# A minibinder against a Streptomyces DUF4440 protein

The binder covered a patch of β-strands, edged by a helix and several loops, on a DUF4440 domain-containing protein from Streptomyces. This surface mixed aliphatic and aromatic side chains with polar groups and exposed backbone.

Target sequence: MTAADTTSVTEEVLAFEDRRWQALIAQDIGTLRSLFDEELSYTHSNGLVDTAASYLGSLEAGTVRYVAVDRSDTRVTVYGPTSIVTGEARISAELNGDVIEIRSRYSAVWTTANGTWRFICWHASPVLAS

Starting minibinder, 77 residues: QTMAEQIELLNGPNGDEVLEAQLKENPEVLYHAMRVVFRRHGVDIEDLSPEEVEELFEQNREEVYRQAKKELLALIL

Predicted starting complex, target first:
Amino acid sequence: MTAADTTSVTEEVLAFEDRRWQALIAQDIGTLRSLFDEELSYTHSNGLVDTAASYLGSLEAGTVRYVAVDRSDTRVTVYGPTSIVTGEARISAELNGDVIEIRSRYSAVWTTANGTWRFICWHASPVLAS
Amino acid sequence: QTMAEQIELLNGPNGDEVLEAQLKENPEVLYHAMRVVFRRHGVDIEDLSPEEVEELFEQNREEVYRQAKKELLALIL
């Protein structure tokens, strides 16, 4: 893979990660379903794990409503059809009648192994103030 | 356990017991919630003796648990 090819892949996966966040904030379940791999593993900052179906179901039911995300320190590592996006995210959402916020470090994994770009893994850890 | 199940547990009929159990397993969350609440009352938790921390916590128990629940729920974003 050439340097130009890696740059193109990096730009593509970052555009898909941004599209995922825009769909979350817009409550665009159809777009999210099209981006999510059937075998998605979504690990929250407390270690709980959702599948694509259970995570989408919660969003569809209005259990959590994402409001905003601010991303920083973003890196992309390309491994053939798979790319790993890492960084820090400040995430705001409406939940339980409140707006809540967390800072997390994350790994978001995307792949074209099964066709178009699919979201296959999320794993986050909280960044807590001392 | 899923995001929806966590929310149902904390909001359910045994939610207070669930919250206490989860805070025992995540003591840093309870401590941070106390720090936040005490600062709203003009008190720096680091300036207090353990007895004073317990006394102020008991005086503000509901507010501290409300803050801690918010922080536990934030972990599922």
């Amino acid at each position: 893979m050439t340097a130009a090819d890696t740059t193109s892949v990096t730009e593509e996966v970052l555009a898909f990660e941004d599209r995922r966040w825009q769909a979350l904030i817009a409550q665009d379940i159809g777009t999210l379903r099209s981006l999510f791999d059937e075998e998605l593993s979504y690990t929250h900052s407390n270690g709980l794990v959702d599948t694509a179906a259970s995570y989408l179901g919660s969003l569809e039911a209005g259990t959590v409503r994402y409001v905003a995300v601010d991303r920083s320190d973003t890196r992309v590592t390309v491994y053939g059809p798979t790319s790993i996006v890492t960084g820090e995210a400040r995430i705001s959402a409406e939940l339980n009648g409140d707006v809540i916020e967390i800072r997390s470090r994350y790994s978001a994994v995307w792949t074209t192994a099964n066709g178009t770009w699919r979201f296959i893994c999320w794993h986050a850890s909280p960044v807590l103030a001392s | 356990q899923t995001m929806a199940e966590q929310i149902e547990l904390l909001n359910g009929p045994n939610g207070d017991e669930v919250l206490e159990a989860q805070l025992k397993e995540n003591p840093e969350v309870l401590y941070h919630a106390m720090r936040v609440v005490f600062r709203r009352h003009g008190v720096d938790i680091e300036d207090l003796s353990p007895e004073e921390v317990e006394e102020l916590f008991e005086q503000n128990r509901e507010e501290v648990y409300r803050q801690a629940k918010k922080e536990l729920l934030a972990l599922i974003l």

The binder touched the target mainly through its first helix and the end of its fourth. All structures and effects described here came from computation, and none was measured in an experiment. Each mutant was made from the best design so far and compared with it.

## The C-terminal end and its surroundings

The mutant carrying Ile7Met, His32Tyr and Leu77Arg showed a steep drop in predicted affinity. It could not be placed confidently on the target. Ile7, in the first helix, had rested on target Leu95, and His32, in the third, had grazed target Ala129. The terminal Leu77 had nestled among target Ile91, Ala93, Ile100 and Ile102. A charge would plausibly be unwelcome there, but the three substitutions could not be judged separately.

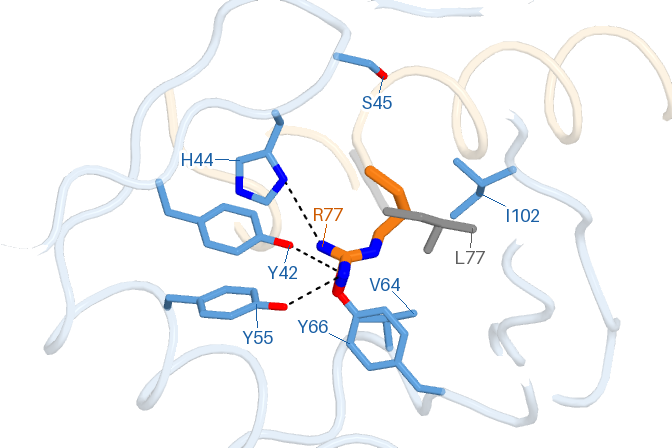
Leu77Arg near target His44, Tyr66 and Ile102, with the old side chain gray, the new one orange and target residues blue. Each close-up shows one of several predicted models, with close polar atoms joined by dashes; a bond that most other predictions lack is treated as absent in the text.

With Ile76Ala introduced, the predicted affinity rose sharply, and this mutant became the best design so far. Ile76, at the end of the fourth helix, had pressed against target His44 and Leu95. Alanine gave up that packing but kept the backbone hydrogen bond to His44, and the backbone of binder Leu77 now bonded to His44 too. The smaller side chain may have let the tail settle more closely.

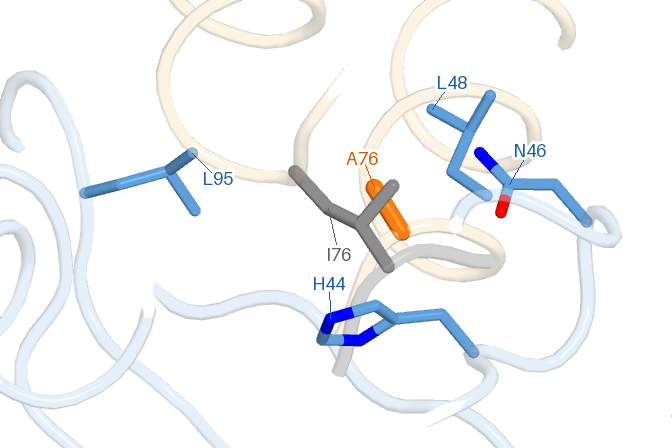
Ile76Ala with target His44, Asn46, Leu48 and Leu95.

Predicted engagement of the target by the Ala74His mutant waned greatly. Ala74, in the fourth helix, had lain against target Ile102, and with histidine no reliable pose emerged. There was probably too little room for a ring.

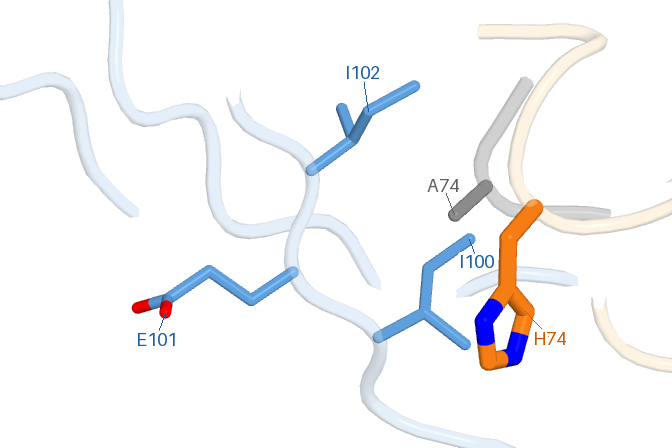
Ala74His beside target Ile100, Glu101 and Ile102.

## The first helix and the target's strand edge

The binder bearing Thr2Lys was predicted to stick about as well as the best design so far, and was not kept. In the N-terminal loop, threonine had touched target Asp50. Lysine lay along target Leu48 and Val49 and made a backbone hydrogen bond to Asp50, but its charge found no salt bridge.

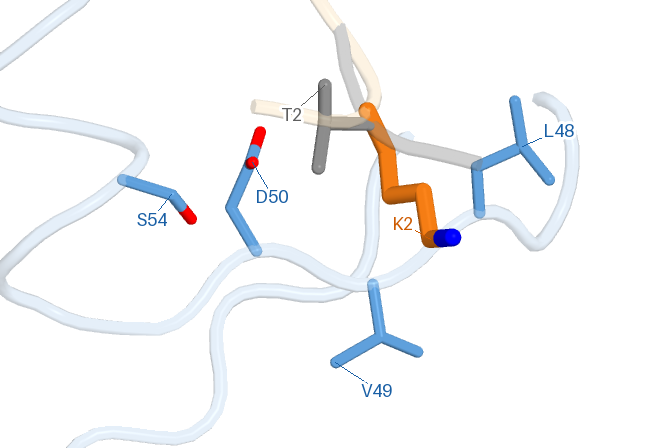
Thr2Lys with target Leu48, Val49, Asp50 and Ser54.

Together, Ala4Ile, Gln6Phe and Leu75Ala weakened predicted binding. In the first helix, Ile4 made fuller contact with target Ser58 and Thr63, while Phe6 leaned on target Leu48 as glutamine had. In the fourth, Ala75 kept the backbone hydrogen bonds to target Ser45 and Asn46 but lost leucine's packing on Ser45 and Pro126. That loss may have outweighed any gain, although it was not tested alone.

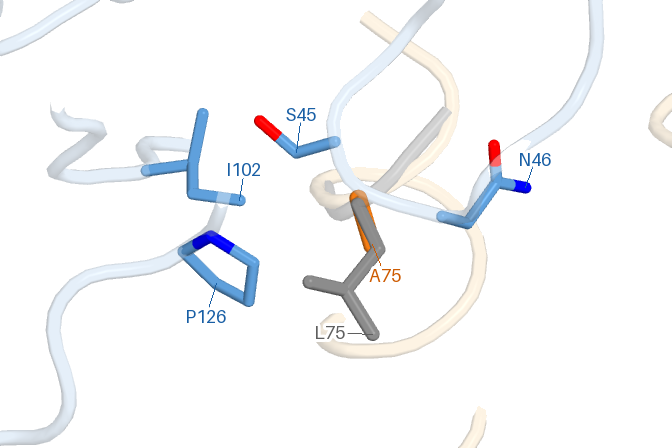
Leu75Ala with target Ser45, Asn46, Ile102 and Pro126.

Modeling suggested that, with Met3Arg, Lys70Arg and Leu75Met, the binder gained affinity, and all three were carried forward. Arg3, in the first helix, preserved methionine's packing on target His44, Tyr55 and Val64. It added a salt bridge to target Asp50 and hydrogen bonds to Ser58 and Tyr66, as suits a long greasy stem with a charged tip. In the fourth helix, Arg70 traded packing on target Ile100 for a salt bridge to Asp98, and Met75 extended to target Leu128. The credit belonged to the set as a whole.

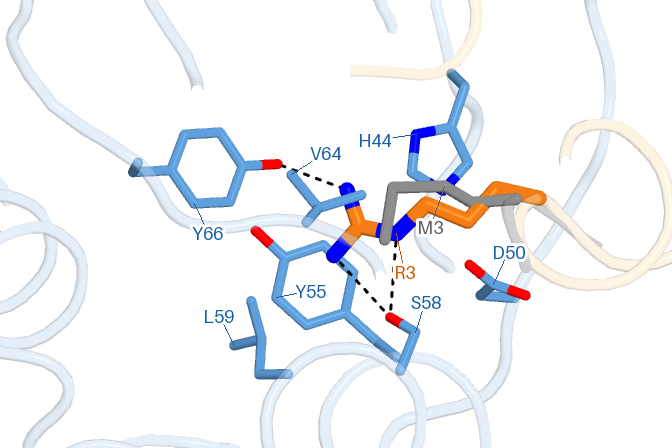
Met3Arg among target His44, Asp50, Tyr55, Ser58, Val64 and Tyr66.

## The hydrophobic strands under the fourth helix

Leu77Tyr registered a large fall in predicted affinity. Leucine had fitted among target Ile91, Ala93, Ile100 and Ile102, with backbone hydrogen bonds to His44 and Tyr66. Tyrosine left the binder's position uncertain, suggesting that this aliphatic pocket could not take a long, rigid ring with a polar tip.

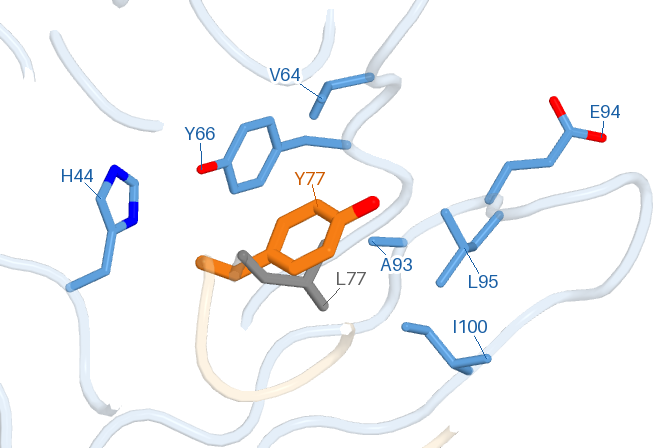
Leu77Tyr near target His44, Val64, Tyr66, Ala93 and Ile100.

With Gln1Glu, Leu73Phe and Ala74Arg introduced, computed affinity fell steeply. Glu1 stayed on target Leu48 and gained a backbone hydrogen bond to Val49. Phe73, in the fourth helix, touched target Asn96 as well as Leu95. Arg74 bonded to the backbone of target Glu101 but lost alanine's contact with Ile102. The new contacts did not explain the decline; crowding at position 74 was one possibility.

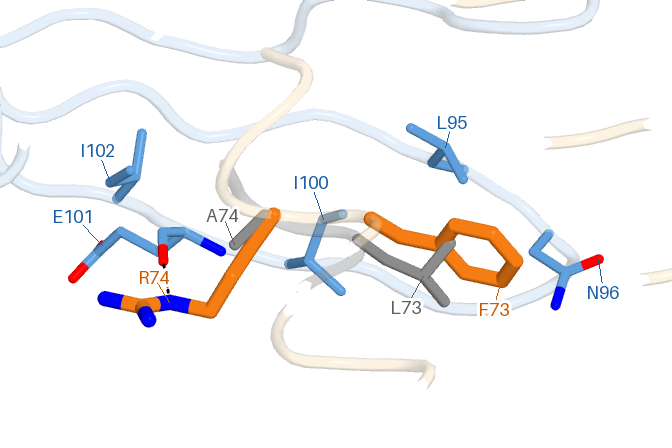
Ala74Arg and Leu73Phe with target Leu95, Asn96, Ile100, Glu101 and Ile102.

Modeled engagement by the mutant combining Arg3Leu, Ala4Leu and Leu77Phe waned markedly. Leu4 reached target Ser58, but Leu3 kept only target Val64 of arginine's partners. Phe77 shifted toward target Val64 and Tyr66, leaving Ile91 and Ile100 and losing its backbone bond to Tyr66. Both ends of the binder had given up contacts, so either could have been responsible.

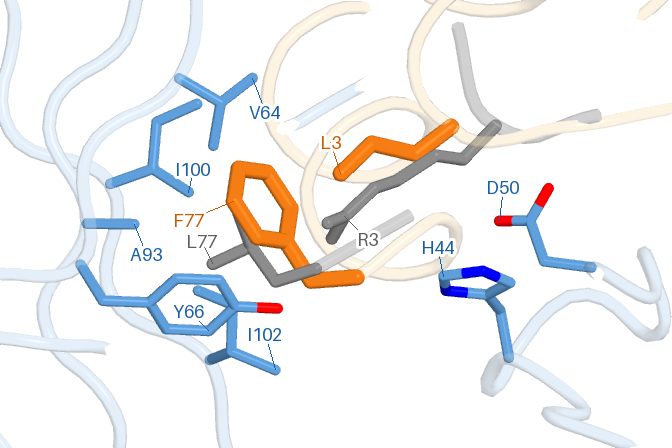
Leu77Phe and Arg3Leu with target His44, Asp50, Val64, Tyr66, Ala93 and Ile102.

The binder bearing His32Arg, Leu73Asn and Ala74Pro was expected to stick far less well than the best design so far. No dependable pose was found. His32 had touched target Leu128 and bonded to the backbone of Ala129, while Leu73 had covered target Leu95. Asparagine is a poor partner for leucine, and proline can disrupt a helix, so there were several plausible causes.

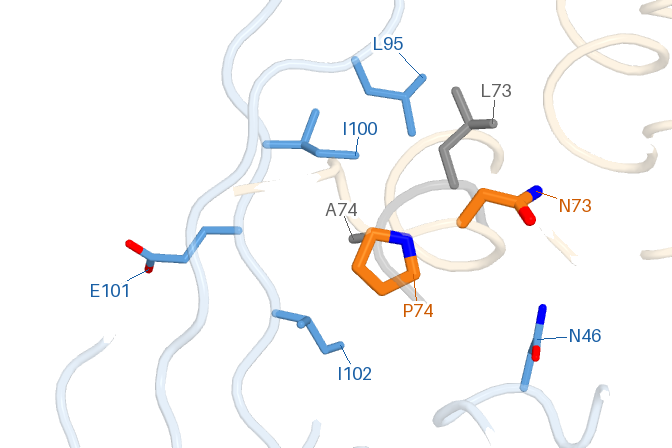
Ala74Pro and Leu73Asn, laid onto the earlier design's pose, near target Leu95, Ile100 and Ile102.

Ala74Leu greatly weakened predicted binding. Alanine had sat against target Ile100 and Ile102, and with leucine the binder had no convincing placement. Since a hydrophobic replacement fared as badly as histidine, size seemed to be the obstacle.

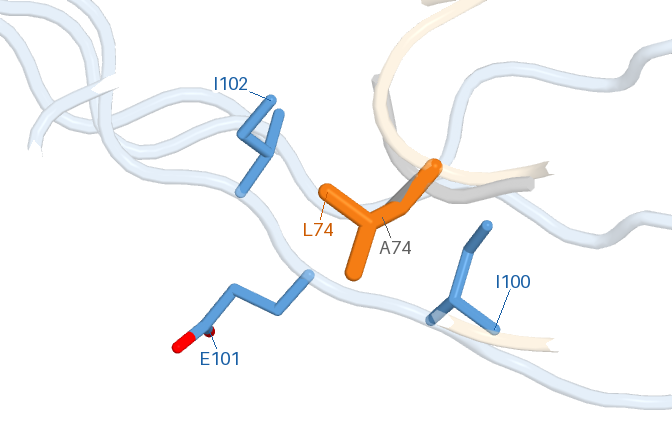
Ala74Leu beside target Ile100, Glu101 and Ile102.

## The two helices across the binding face

Modeling suggested that, upon Ile7Met alone, the binder lost much of its affinity. Methionine touched target Thr63 and Leu95 just as isoleucine had. Elsewhere some contacts formed, while binder Arg3 lost its salt bridge and Ala74 left target Ile102. The contacts offered no clear explanation, though branched isoleucine may have braced the helix better than a flexible chain.

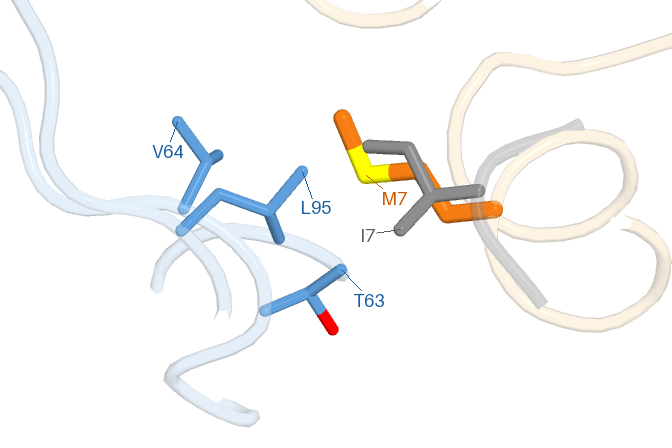
Ile7Met with target Thr63, Val64 and Leu95.

Met75Tyr came out lower in predicted affinity. The backbone bonds to target Ser45 and Asn46 survived, but the ring exchanged packing on Ser45 and Leu128 for Ile102, which binder Ala74 no longer touched. A pliable aliphatic chain appeared to follow this surface better.

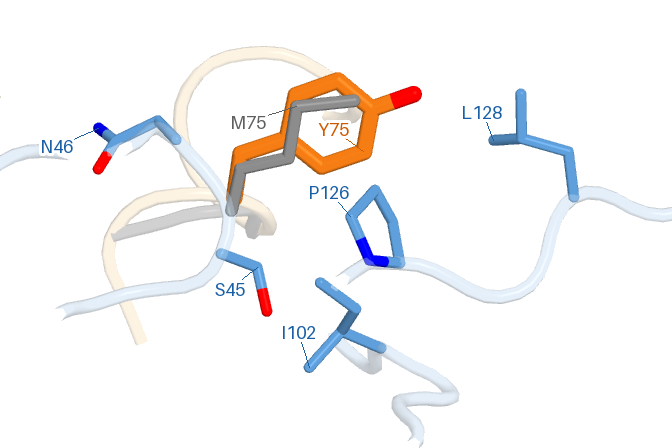
Met75Tyr with target Ser45, Asn46, Ile102, Pro126 and Leu128.

With only Arg3Leu introduced, the predicted affinity dropped sharply. Leucine still touched target His44 and Val64 and kept the backbone bond to Asp50. However, it lost the packing on Tyr55 and Tyr66, the salt bridge, and the hydrogen bonds to Ser58 and Tyr66. This site appeared to reward both reach and a polar tip.

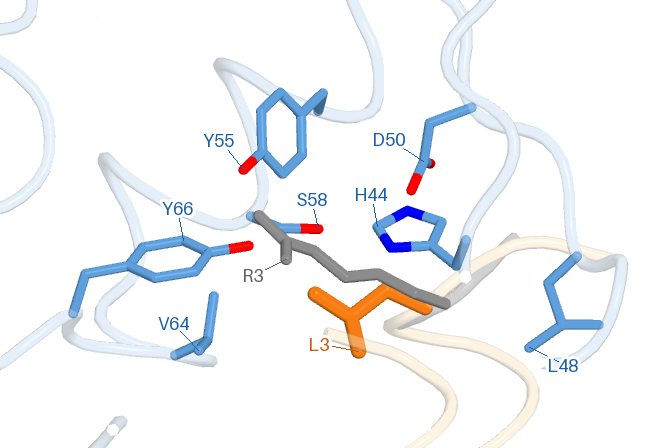
Arg3Leu among target His44, Asp50, Tyr55, Ser58, Val64 and Tyr66.

## The rim and the terminal pocket

Predicted engagement by the Asn11Gln mutant intensified, making it the best design so far. Both amides, in the first helix, only brushed target Leu95 and Asn96, so direct contacts did not account for the gain. Glutamine's greater helix preference may have helped. Binder Arg3 gained packing on target Ser58 and lost its salt bridge to Asp50, which suggested that the bridge was dispensable.

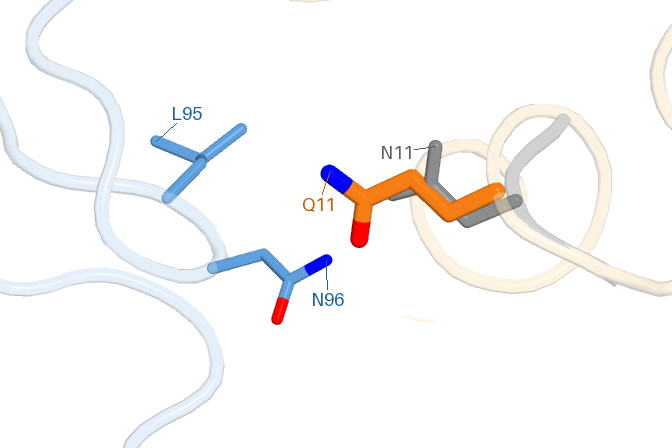
Asn11Gln near target Leu95 and Asn96.

The binder bearing Gln11His, Arg35Glu and Leu77Lys was predicted to stick much more weakly than the best design so far. Its pose could not be established with confidence. Gln11 and the third helix's Arg35 had only skimmed the target, whereas Leu77 had rested on target Ala93 and Ile102. Lysine in that hydrophobic pocket was the likeliest cause, though it was not isolated.

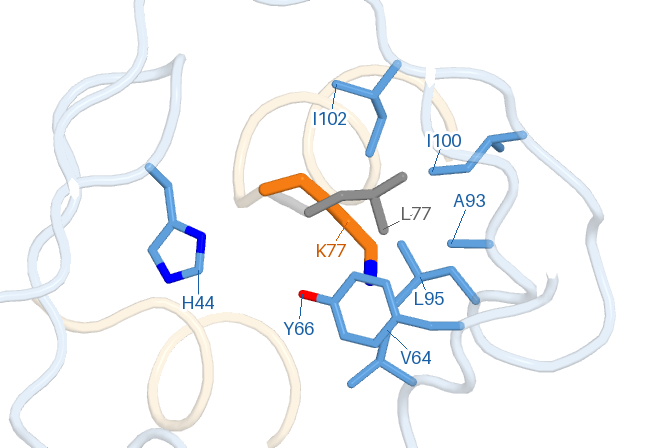
Leu77Lys near target His44, Tyr66, Ala93, Ile100 and Ile102.

Val43Leu left predicted binding essentially unchanged and was not adopted. Neither side chain at this loop position made lasting contact with the target.

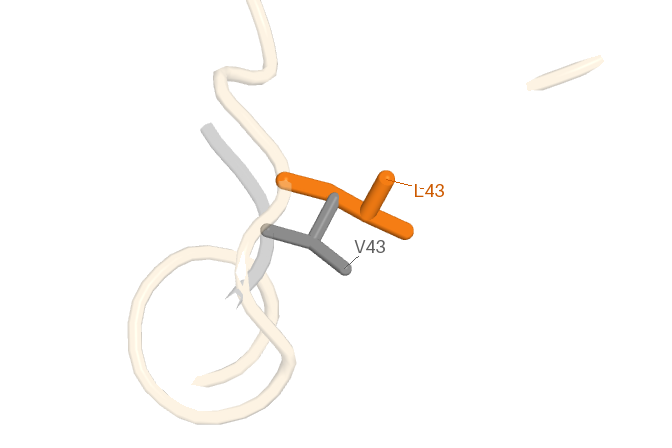
Val43Leu, with no target residue close enough to be drawn.

## What the target's surface asks of a binder

The best design overall carried Met3Arg, Asn11Gln, Lys70Arg, Leu75Met and Ile76Ala. Its interface was modeled with confidence, and its predicted binding was far better than that of the starting design.

Final sequence: QTRAEQIELLQGPNGDEVLEAQLKENPEVLYHAMRVVFRRHGVDIEDLSPEEVEELFEQNREEVYRQAKRELLAMAL

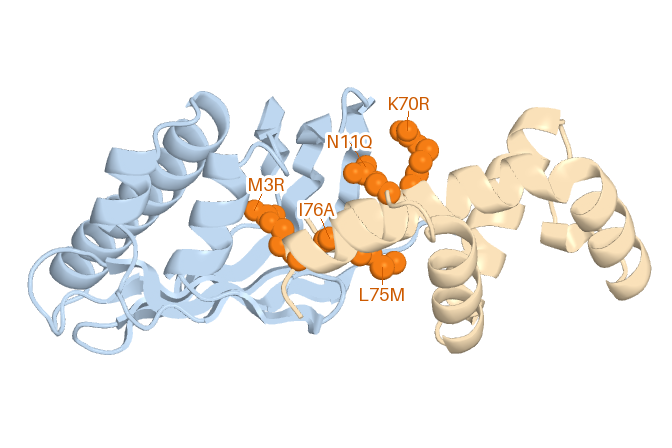
The final complex, with the target pale blue, the binder pale orange and the side chains that differ from the start as orange spheres.

In the binder's first helix, the predictions favored arginine at position 3, lying across target His44, Tyr55 and Val64 and hydrogen bonding to Ser58 and Tyr66. They also favored isoleucine at 7, against target Thr63 and Leu95, and glutamine at 11.

At the C-terminal end, they favored alanine at 74 and 76, a flexible hydrophobic chain at 75, and leucine at 77 against target Ala93 and Ile102. These side chains accompanied backbone hydrogen bonds to target His44, Ser45, Asn46 and Tyr66. Arginine at 70, paired with target Asp98, and leucine at 73, on target Leu95, were supported only by combined substitutions.

The predictions argued against leucine at 3, methionine at 7, extra bulk at 74 or 76, tyrosine at 75, and an aromatic or probably a charged residue at 77. Overall, they favored a compact tail whose backbone could lie close to the target.